# Fitting a minibinder to a DinB-like domain

The site on this bacterial DinB-like domain-containing protein mixes oily side chains with charged glutamates and lysines. A binder must cover such a surface without paying too much for the water it strips from the charges. Ours has 64 residues and three helices. Every structure and outcome here comes from computation, and no affinity has been measured.

Target sequence: MNSLKIFLDEQKEYLLESYAKLLLISDGEASSKQDGKWSKKEILGHLIDSASNNHQRFVRAQFKDDLVFPGYDQNEWVRVQNYQYVNWFALVELWKGFNFLIAHLATEIPDNILREPRTNHNLFDIAYIEVPKEQPATLDYFIRDYFVHLKHHMEQIVA

Starting binder: LSDIPYEDYDDPDSPNPDLQEFRRAVAELARLLAAGQAAGMTYSEIVRLAVAKIRAYDRRLAAR

Predicted structure:
């Protein structure tokens, strides 16, 4: 596993490539919706919700000993946000700004805080790739997991 | 790009100079895509050029 600094440099490049691809999608295409599926606006909106929740987690993790955080109902979050009725480029700009803030935040976390093994966590419930309850978890892992989830959904929006 | 009020994105006649510049930049990327496809470039090649333009734009903003 590479250092988090190298990993984050790679993520910043991926974020810029994704941003370029997102800007090439029209508001009309982004608004296209099939029954029972999220539109591209709603998928990007879910990534904005993920940024909102995980920014708080990565901040709070730096001044407490555990990695225990509230989960959230992603379907209800997307539903009440009404992302379908927001202009695509407004969503793209918010997504970009939030994720570069997260990348900056993650870059500035002291190494000892990143790597501290934490036995009290709920990443078995809230992580995209779960950490078993009995296995110590790290903030370093949780930050990497955030970007794995981001890539999973980004692939659903852009080829 | 952060200085554009959320609702201004829906106003095609917004006088906001930051939004006007943003829209010009997006239009330039759309022209880059069309020109690159006409020239036989792959999507990946076109995206790399788009990223270079975005980086240049960000550097101009940072120099202010």
């Amino acid at each position: 596993m590479n250092s988090l600094k190298i990993f984050l440099d790679e993520q910043k490049e991926y974020l810029l490539e994704s941003y370029a691809k997102l800007l090439l999608i029209s508001d009309g295409e982004a608004s296209s919706k099939q029954d029972g599926k999220w539109s591209k606006k709603e998928i990007l909106g879910h990534l904005i919700d993920s940024a909102s929740n995980n920014h708080q987690r990565f901040v709070r993790a730096q001044f407490k000993d555990d990695l225990v955080f509230p989960g959230y109902d992603q379907n209800e979050w997307v539903r009440v946000q009404n992302y379908q009725y927001v202009n695509w480029f407004a969503l793209v700009e918010l997504w970009k700004g939030f994720n570069f803030l997260i990348a900056h935040l993650a870059t500035e976390i002291p190494d000892n805080i990143l790597r501290e093994p934490r036995t009290n966590h709920n990443l078995f419930d809230i992580a995209y790739i779960e950490v078993p309850k009995e296995q110590p978890a790290t903030l370093d892992y949780f930050i990497r997991d955030y970007f794995v989830h981001l890539k999973h959904h980004m692939e659903q929006i852009v080829a | 790009l952060s200085d554009i009020p959320y609702e201004d994105y829906d106003d095609p006649d917004s006088p906001n100079p930051d939004l006007q510049e943003f829209r010009r930049a997006v239009a330039e990327l759309a022209r880059l895509l069309a020109a690159g496809q006409a020239a036989g470039m792959t999507y990946s090649e076109i995206v790399r050029l788009a990223v270079a333009k975005i980086r240049a734009y960000d550097r101009r903003l940072a120099a202010r």

Each trial alters the baseline, the best design so far, and is compared with it. Changes carry forward only where stated.

## Helix 3 and the neighbouring helix 2

True or false: L33F with V51F would outperform the starting binder. False, the pair is predicted to do far worse. Binder L33 rests on target L24, and binder V51 on target L16 and E17, but the variant has no dependable docking position. The rings may be too bulky, though neither can be blamed alone.

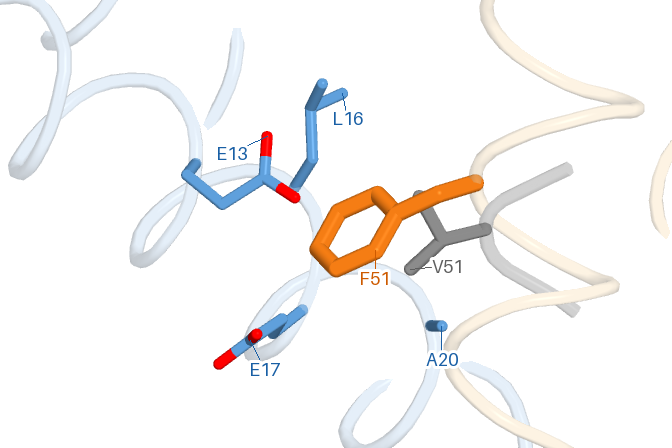
V51F beside target E13, L16, E17 and A20, with the old side chain gray, the new one orange and target residues blue. Here and below, any dashes link polar atoms that lie close in one sampled model; some don't hold up in repeat predictions, and the text doesn't count them.

Does the binder bind better with V47D? No, far worse in the prediction. Binder V47 lies against target E17 and K21, and with aspartate the complex becomes uncertain. Partly burying a negative charge beside the glutamate probably costs more than the lysine can repay.

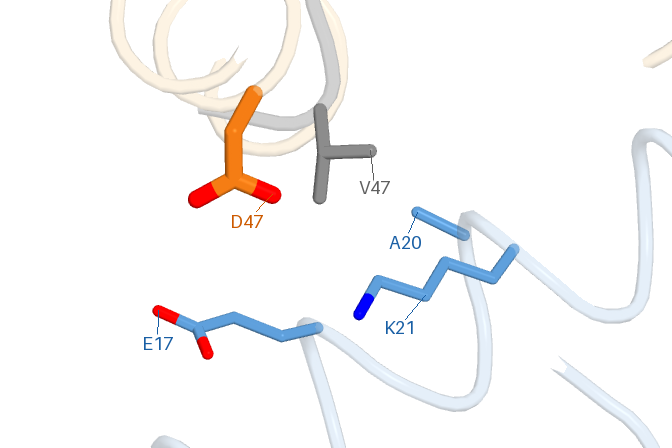
V47D laid onto the baseline pose, with target E17, A20 and K21.

With V51N, is binding tightened or loosened? Greatly loosened, by the look of the model. Asparagine is near valine in size, yet no reliable arrangement replaces the contacts with target L16 and E17. This suggests that the position needs a nonpolar surface.

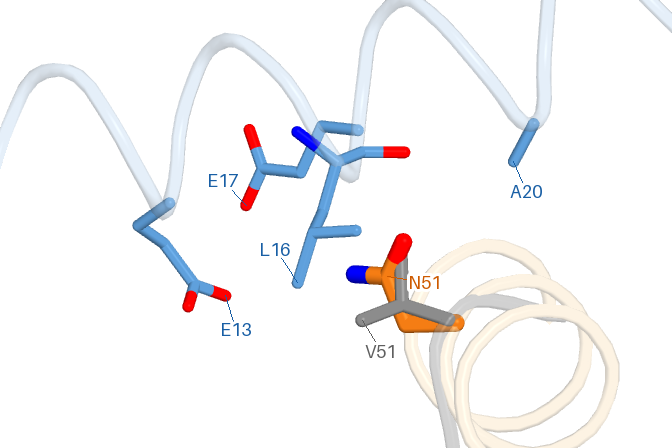
V51N laid onto the baseline pose, with target E13, L16, E17 and A20.

Does A25H make this a weaker binder? No, it is predicted to be a far stronger one, and A25H joins the baseline. The alanine in helix 2 has no lasting target contact, while histidine just grazes target L23. So light a touch does not explain so large a gain.

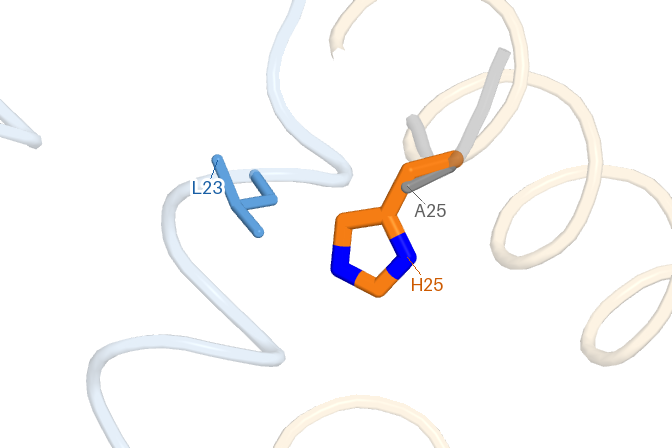
A25H with target L23.

## Helix 1 and the target's exposed helices

Would Y9H outperform the new baseline? No, it is expected to fall far short. Binder Y9, in helix 1, spreads across target N87, F89 and A90. Histidine leaves the docking unresolved, perhaps because its smaller, more polar ring covers that patch poorly.

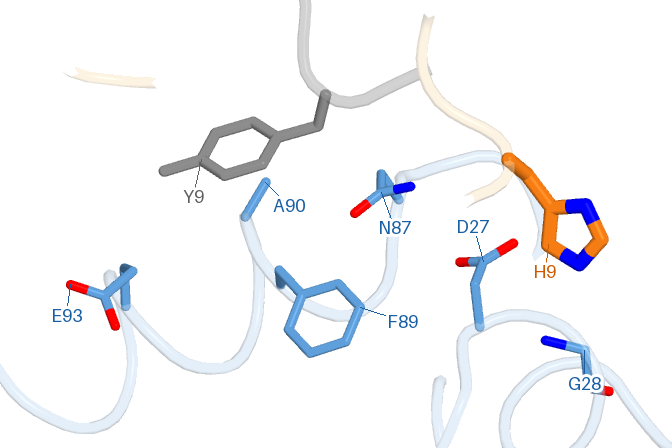
Y9H laid onto the baseline pose, with target D27, G28, N87, F89, A90 and E93.

Is binding better with L29R? No, it is computed to be far worse. Binder L29 meets target L23, leucine against leucine, and with arginine the binder cannot be placed reliably. A long, charged side chain likely disrupts this oily contact.

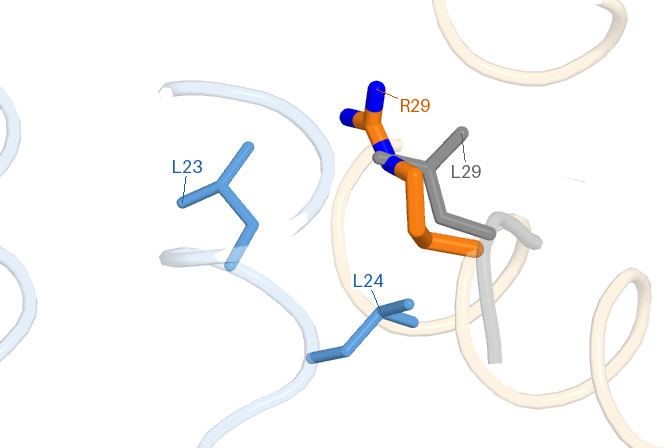
L29R with target L23 and L24.

Do D10Q and I54K together tighten or loosen binding? They loosen it sharply in the model. Binder D10 hydrogen-bonds to target N87, and binder I54 nestles against target Y19, A20 and L23. The variant forms no convincing complex. Lysine in that nonpolar patch is a plausible cause, but the lost aspartate may contribute too.

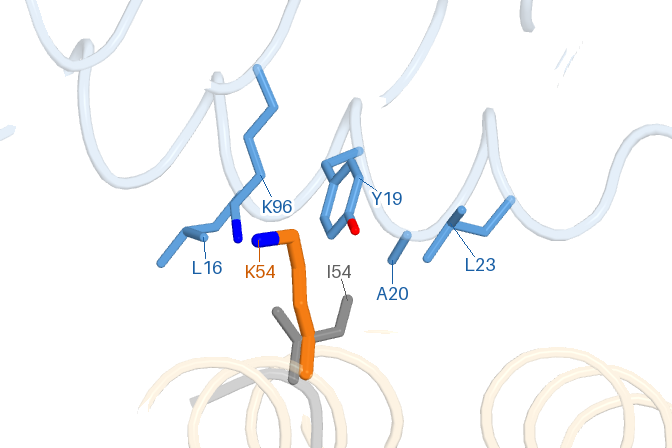
I54K laid onto the baseline pose, with target L16, Y19, A20, L23 and K96.

Does Y43D weaken the binder? No, predicted binding is about unchanged. Binder Y43, early in helix 3, leans on target K21, whereas aspartate keeps no regular contact. Binder V26 also loses its contact with target F89. Neither interaction appears essential here.

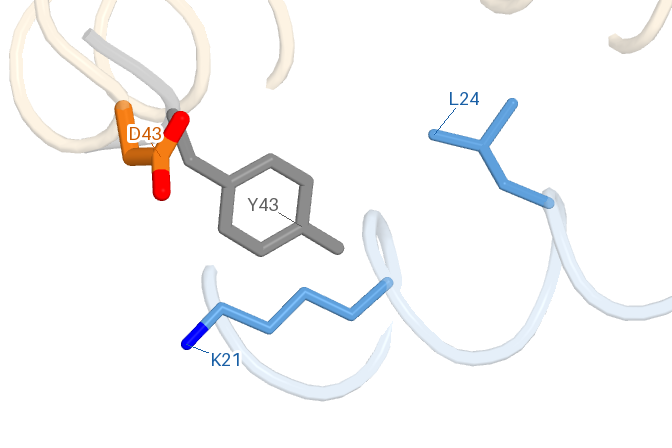
Y43D with target K21 and L24.

## Around target N87, F89 and A20

True or false: Y9E with V26M would beat the baseline. False, predicted binding is far poorer. Binder Y9 and V26 both touch target F89, and the tyrosine also covers target N87 and A90. Afterwards the binder's position is uncertain. Trading a ring for a charge probably hurts, although the methionine's effect cannot be separated out.

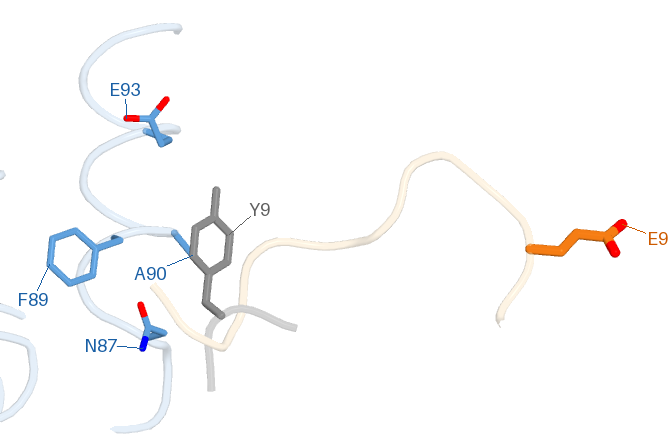
Y9E laid onto the baseline pose, with target N87, F89, A90 and E93.

Does the binder do better with A50W? No, its modelled binding is far worse. Binder A50, in helix 3, only brushes target A20, and tryptophan yields no trustworthy fit. A light contact need not mean spare room, and the large ring may hold the helices apart.

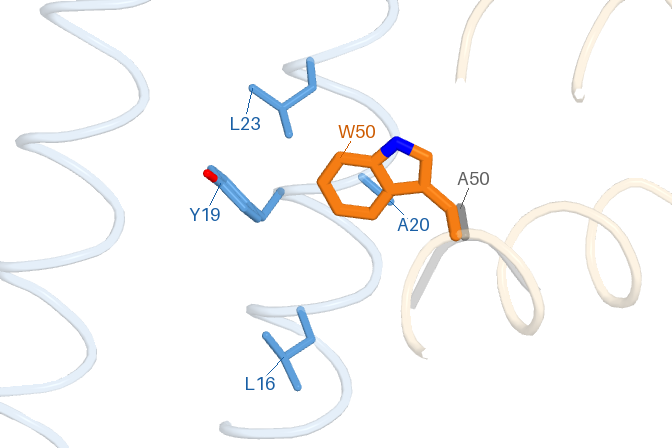
A50W laid onto the baseline pose, with target L16, Y19, A20 and L23.

With D10T, is binding tightened or loosened? Loosened, going by the prediction. Aspartate hydrogen-bonds to target N87, while threonine scarcely reaches it. Losing that bond is the likely cost, so being polar seems insufficient here.

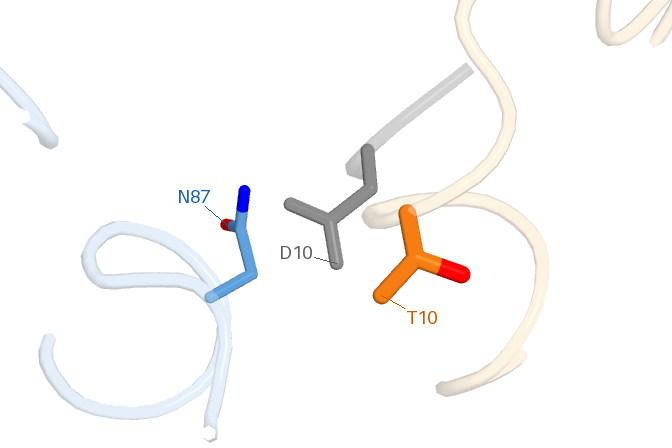
D10T with target N87.

Do Y9T and D58L make a weaker binder? Yes, a much weaker one is predicted. The changes remove the ring lying on target N87, F89 and A90, along with an aspartate that can form a salt bridge to target K96. No clear binding arrangement remains, and either loss could be responsible.

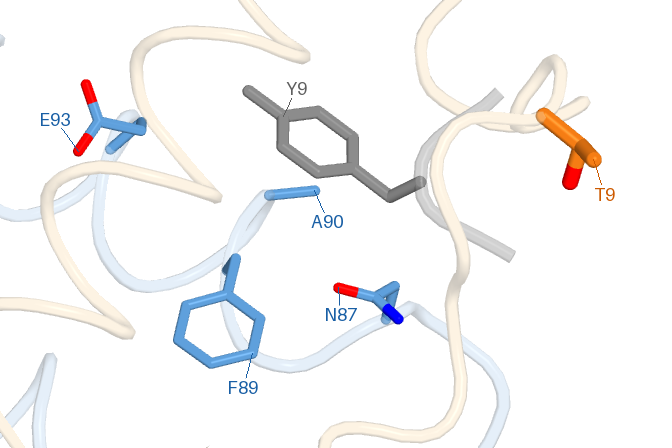
Y9T laid onto the baseline pose, with target N87, F89, A90 and E93.

## Along the target helix from L16 to L24

Would L33K outperform the baseline? Yes, it is predicted to bind better, and L33K is carried forward alongside A25H. Both side chains lie against target L24. Lysine's hydrocarbon stem may preserve the packing while its charged tip stays in water, but the contacts alone do not account for the gain.

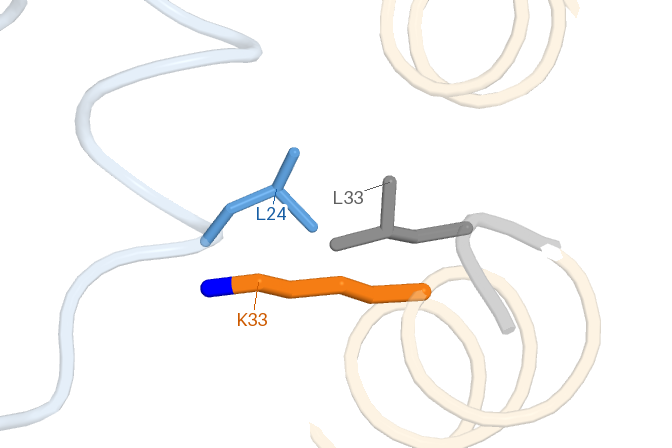
L33K with target L24.

Is binding better with Y43F and V51I? No, it is computed to be about the same. Phenylalanine keeps the tyrosine's contact with target K21. Isoleucine touches target L16 and E17, where valine in this comparison touches only the leucine, while binder F22 slips off target L23. These conservative changes seem tolerated together.

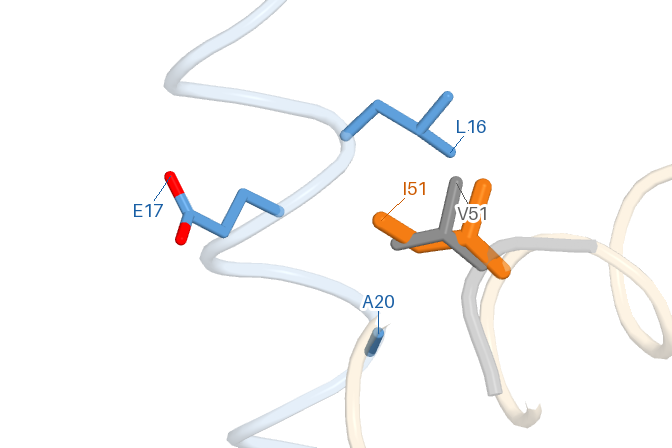
V51I with target L16, E17 and A20.

With L1F and I54K, does binding tighten or loosen? It loosens greatly, by the look of the model. Binder L1, in the opening loop, merely skims target L94, G97 and F98, whereas binder I54 sits on target Y19, A20 and L23. Docking again becomes unreliable. Suspicion falls on I54K, common to two poor variants, though it is not tested alone.

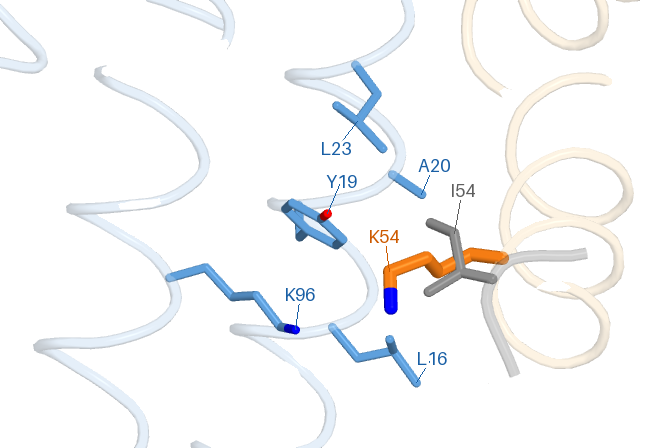
I54K with target L16, Y19, A20, L23 and K96.

## The rings facing target V86 to E93

Do D3V and Y6F weaken the binder? No, they are expected to strengthen it, and both enter the baseline. Binder position 3, in the loop, has no persistent target contact before or after. Either ring at binder position 6 covers target V86 and A90. Shedding the hydroxyl may suit these nonpolar partners, but the unchanged contacts cannot tell us which change helps.

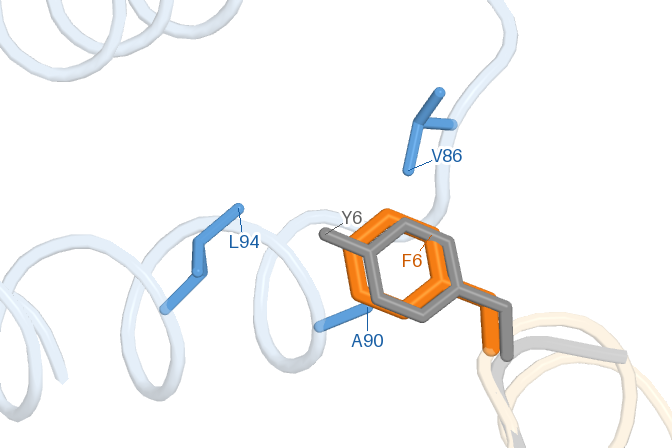
Y6F with target V86, A90 and L94.

True or false: F22N with V51A would outperform this baseline. False, it is predicted to underperform badly. Binder F22 spans target L23, F89 and E93, and asparagine holds none of them. Alanine at binder position 51 gives up target L16 and E17 for a faint touch on A20.

Elsewhere, binder K33 gains a hydrogen bond to the backbone of target L24, binder A50 meets that same leucine, and binder D58 pairs with target K96. These additions apparently cannot offset the lost packing.

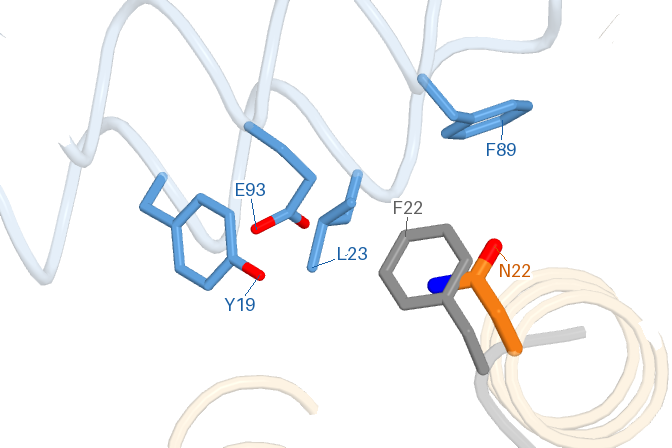
F22N with target Y19, L23, F89 and E93.

Does the binder bind better with Y9F and I54V? No, about equally well in the prediction. Phenylalanine still covers target N87, F89 and A90, and its backbone hydrogen-bonds to the asparagine. Valine keeps target Y19 and A20 but loses L23.

The extra contacts of binder K33, A50 and D58 from the previous trial reappear, while binder D10 loses its bond to target N87 and binder V51 leaves target L16. Gains and losses may roughly cancel.

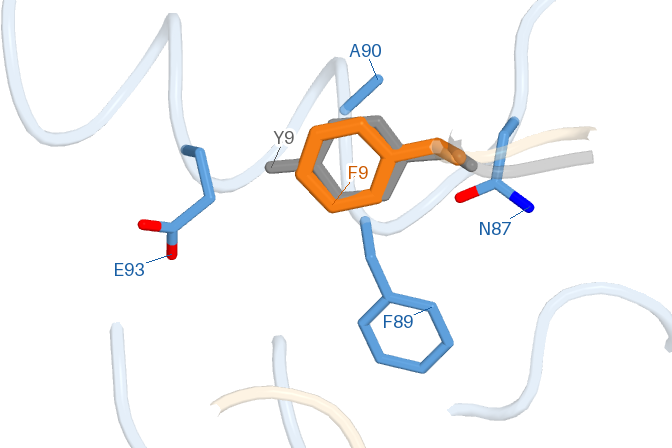
Y9F with target N87, F89, A90 and E93.

With F22M, is binding tightened or loosened? Loosened, according to the model. Of the ring's target partners, L23, F89 and E93, methionine retains only the last. A flexible nonpolar chain seems unable to bridge the two target helices as the broad ring does.

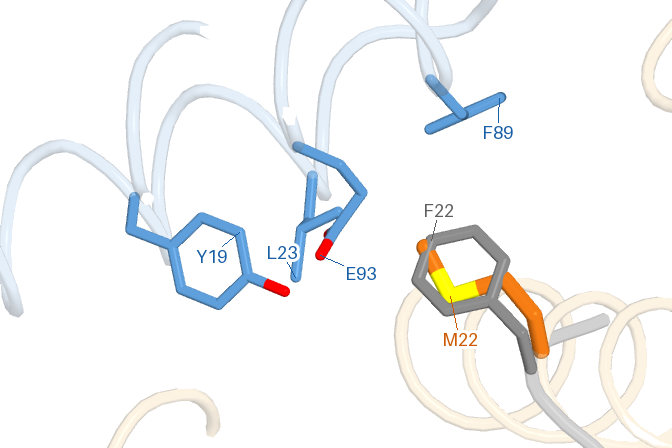
F22M with target Y19, L23, F89 and E93.

## The whole interface

The best design carries D3V, Y6F, A25H and L33K. Its interface is modelled with confidence, and its predicted binding is far better than that of the start.

Final binder: LSVIPFEDYDDPDSPNPDLQEFRRHVAELARLKAAGQAAGMTYSEIVRLAVAKIRAYDRRLAAR

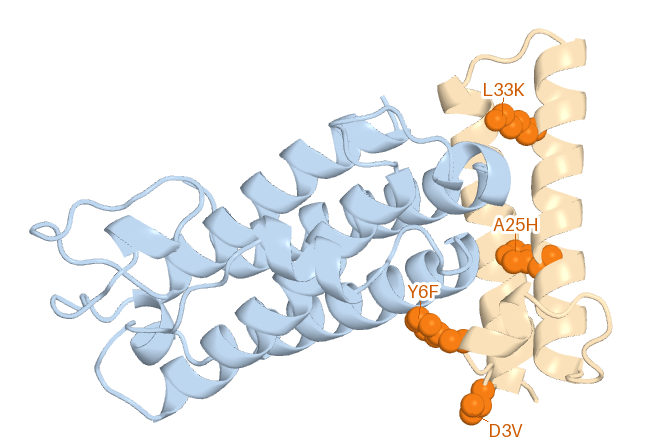
The final complex, with the target pale blue, the binder pale orange and side chains that differ from the start as orange spheres.

The predictions favor aromatic rings at binder positions 6, 9 and 22, covering target V86, F89 and A90 and reaching across to L23. Beside them, aspartate is preferred at binder position 10, where it can hydrogen-bond to target N87. Along target L16 to L23, they favor aliphatic side chains at binder positions 29, 47, 51 and 54, with a small residue at 50. Histidine at binder position 25 and lysine at 33 are also favored, for less evident reasons, while position 43 is permissive.

In the binder, the predictions argue against charged or polar replacements in the aliphatic group, great bulk at position 50, and giving up the six-membered ring at position 9 or 22.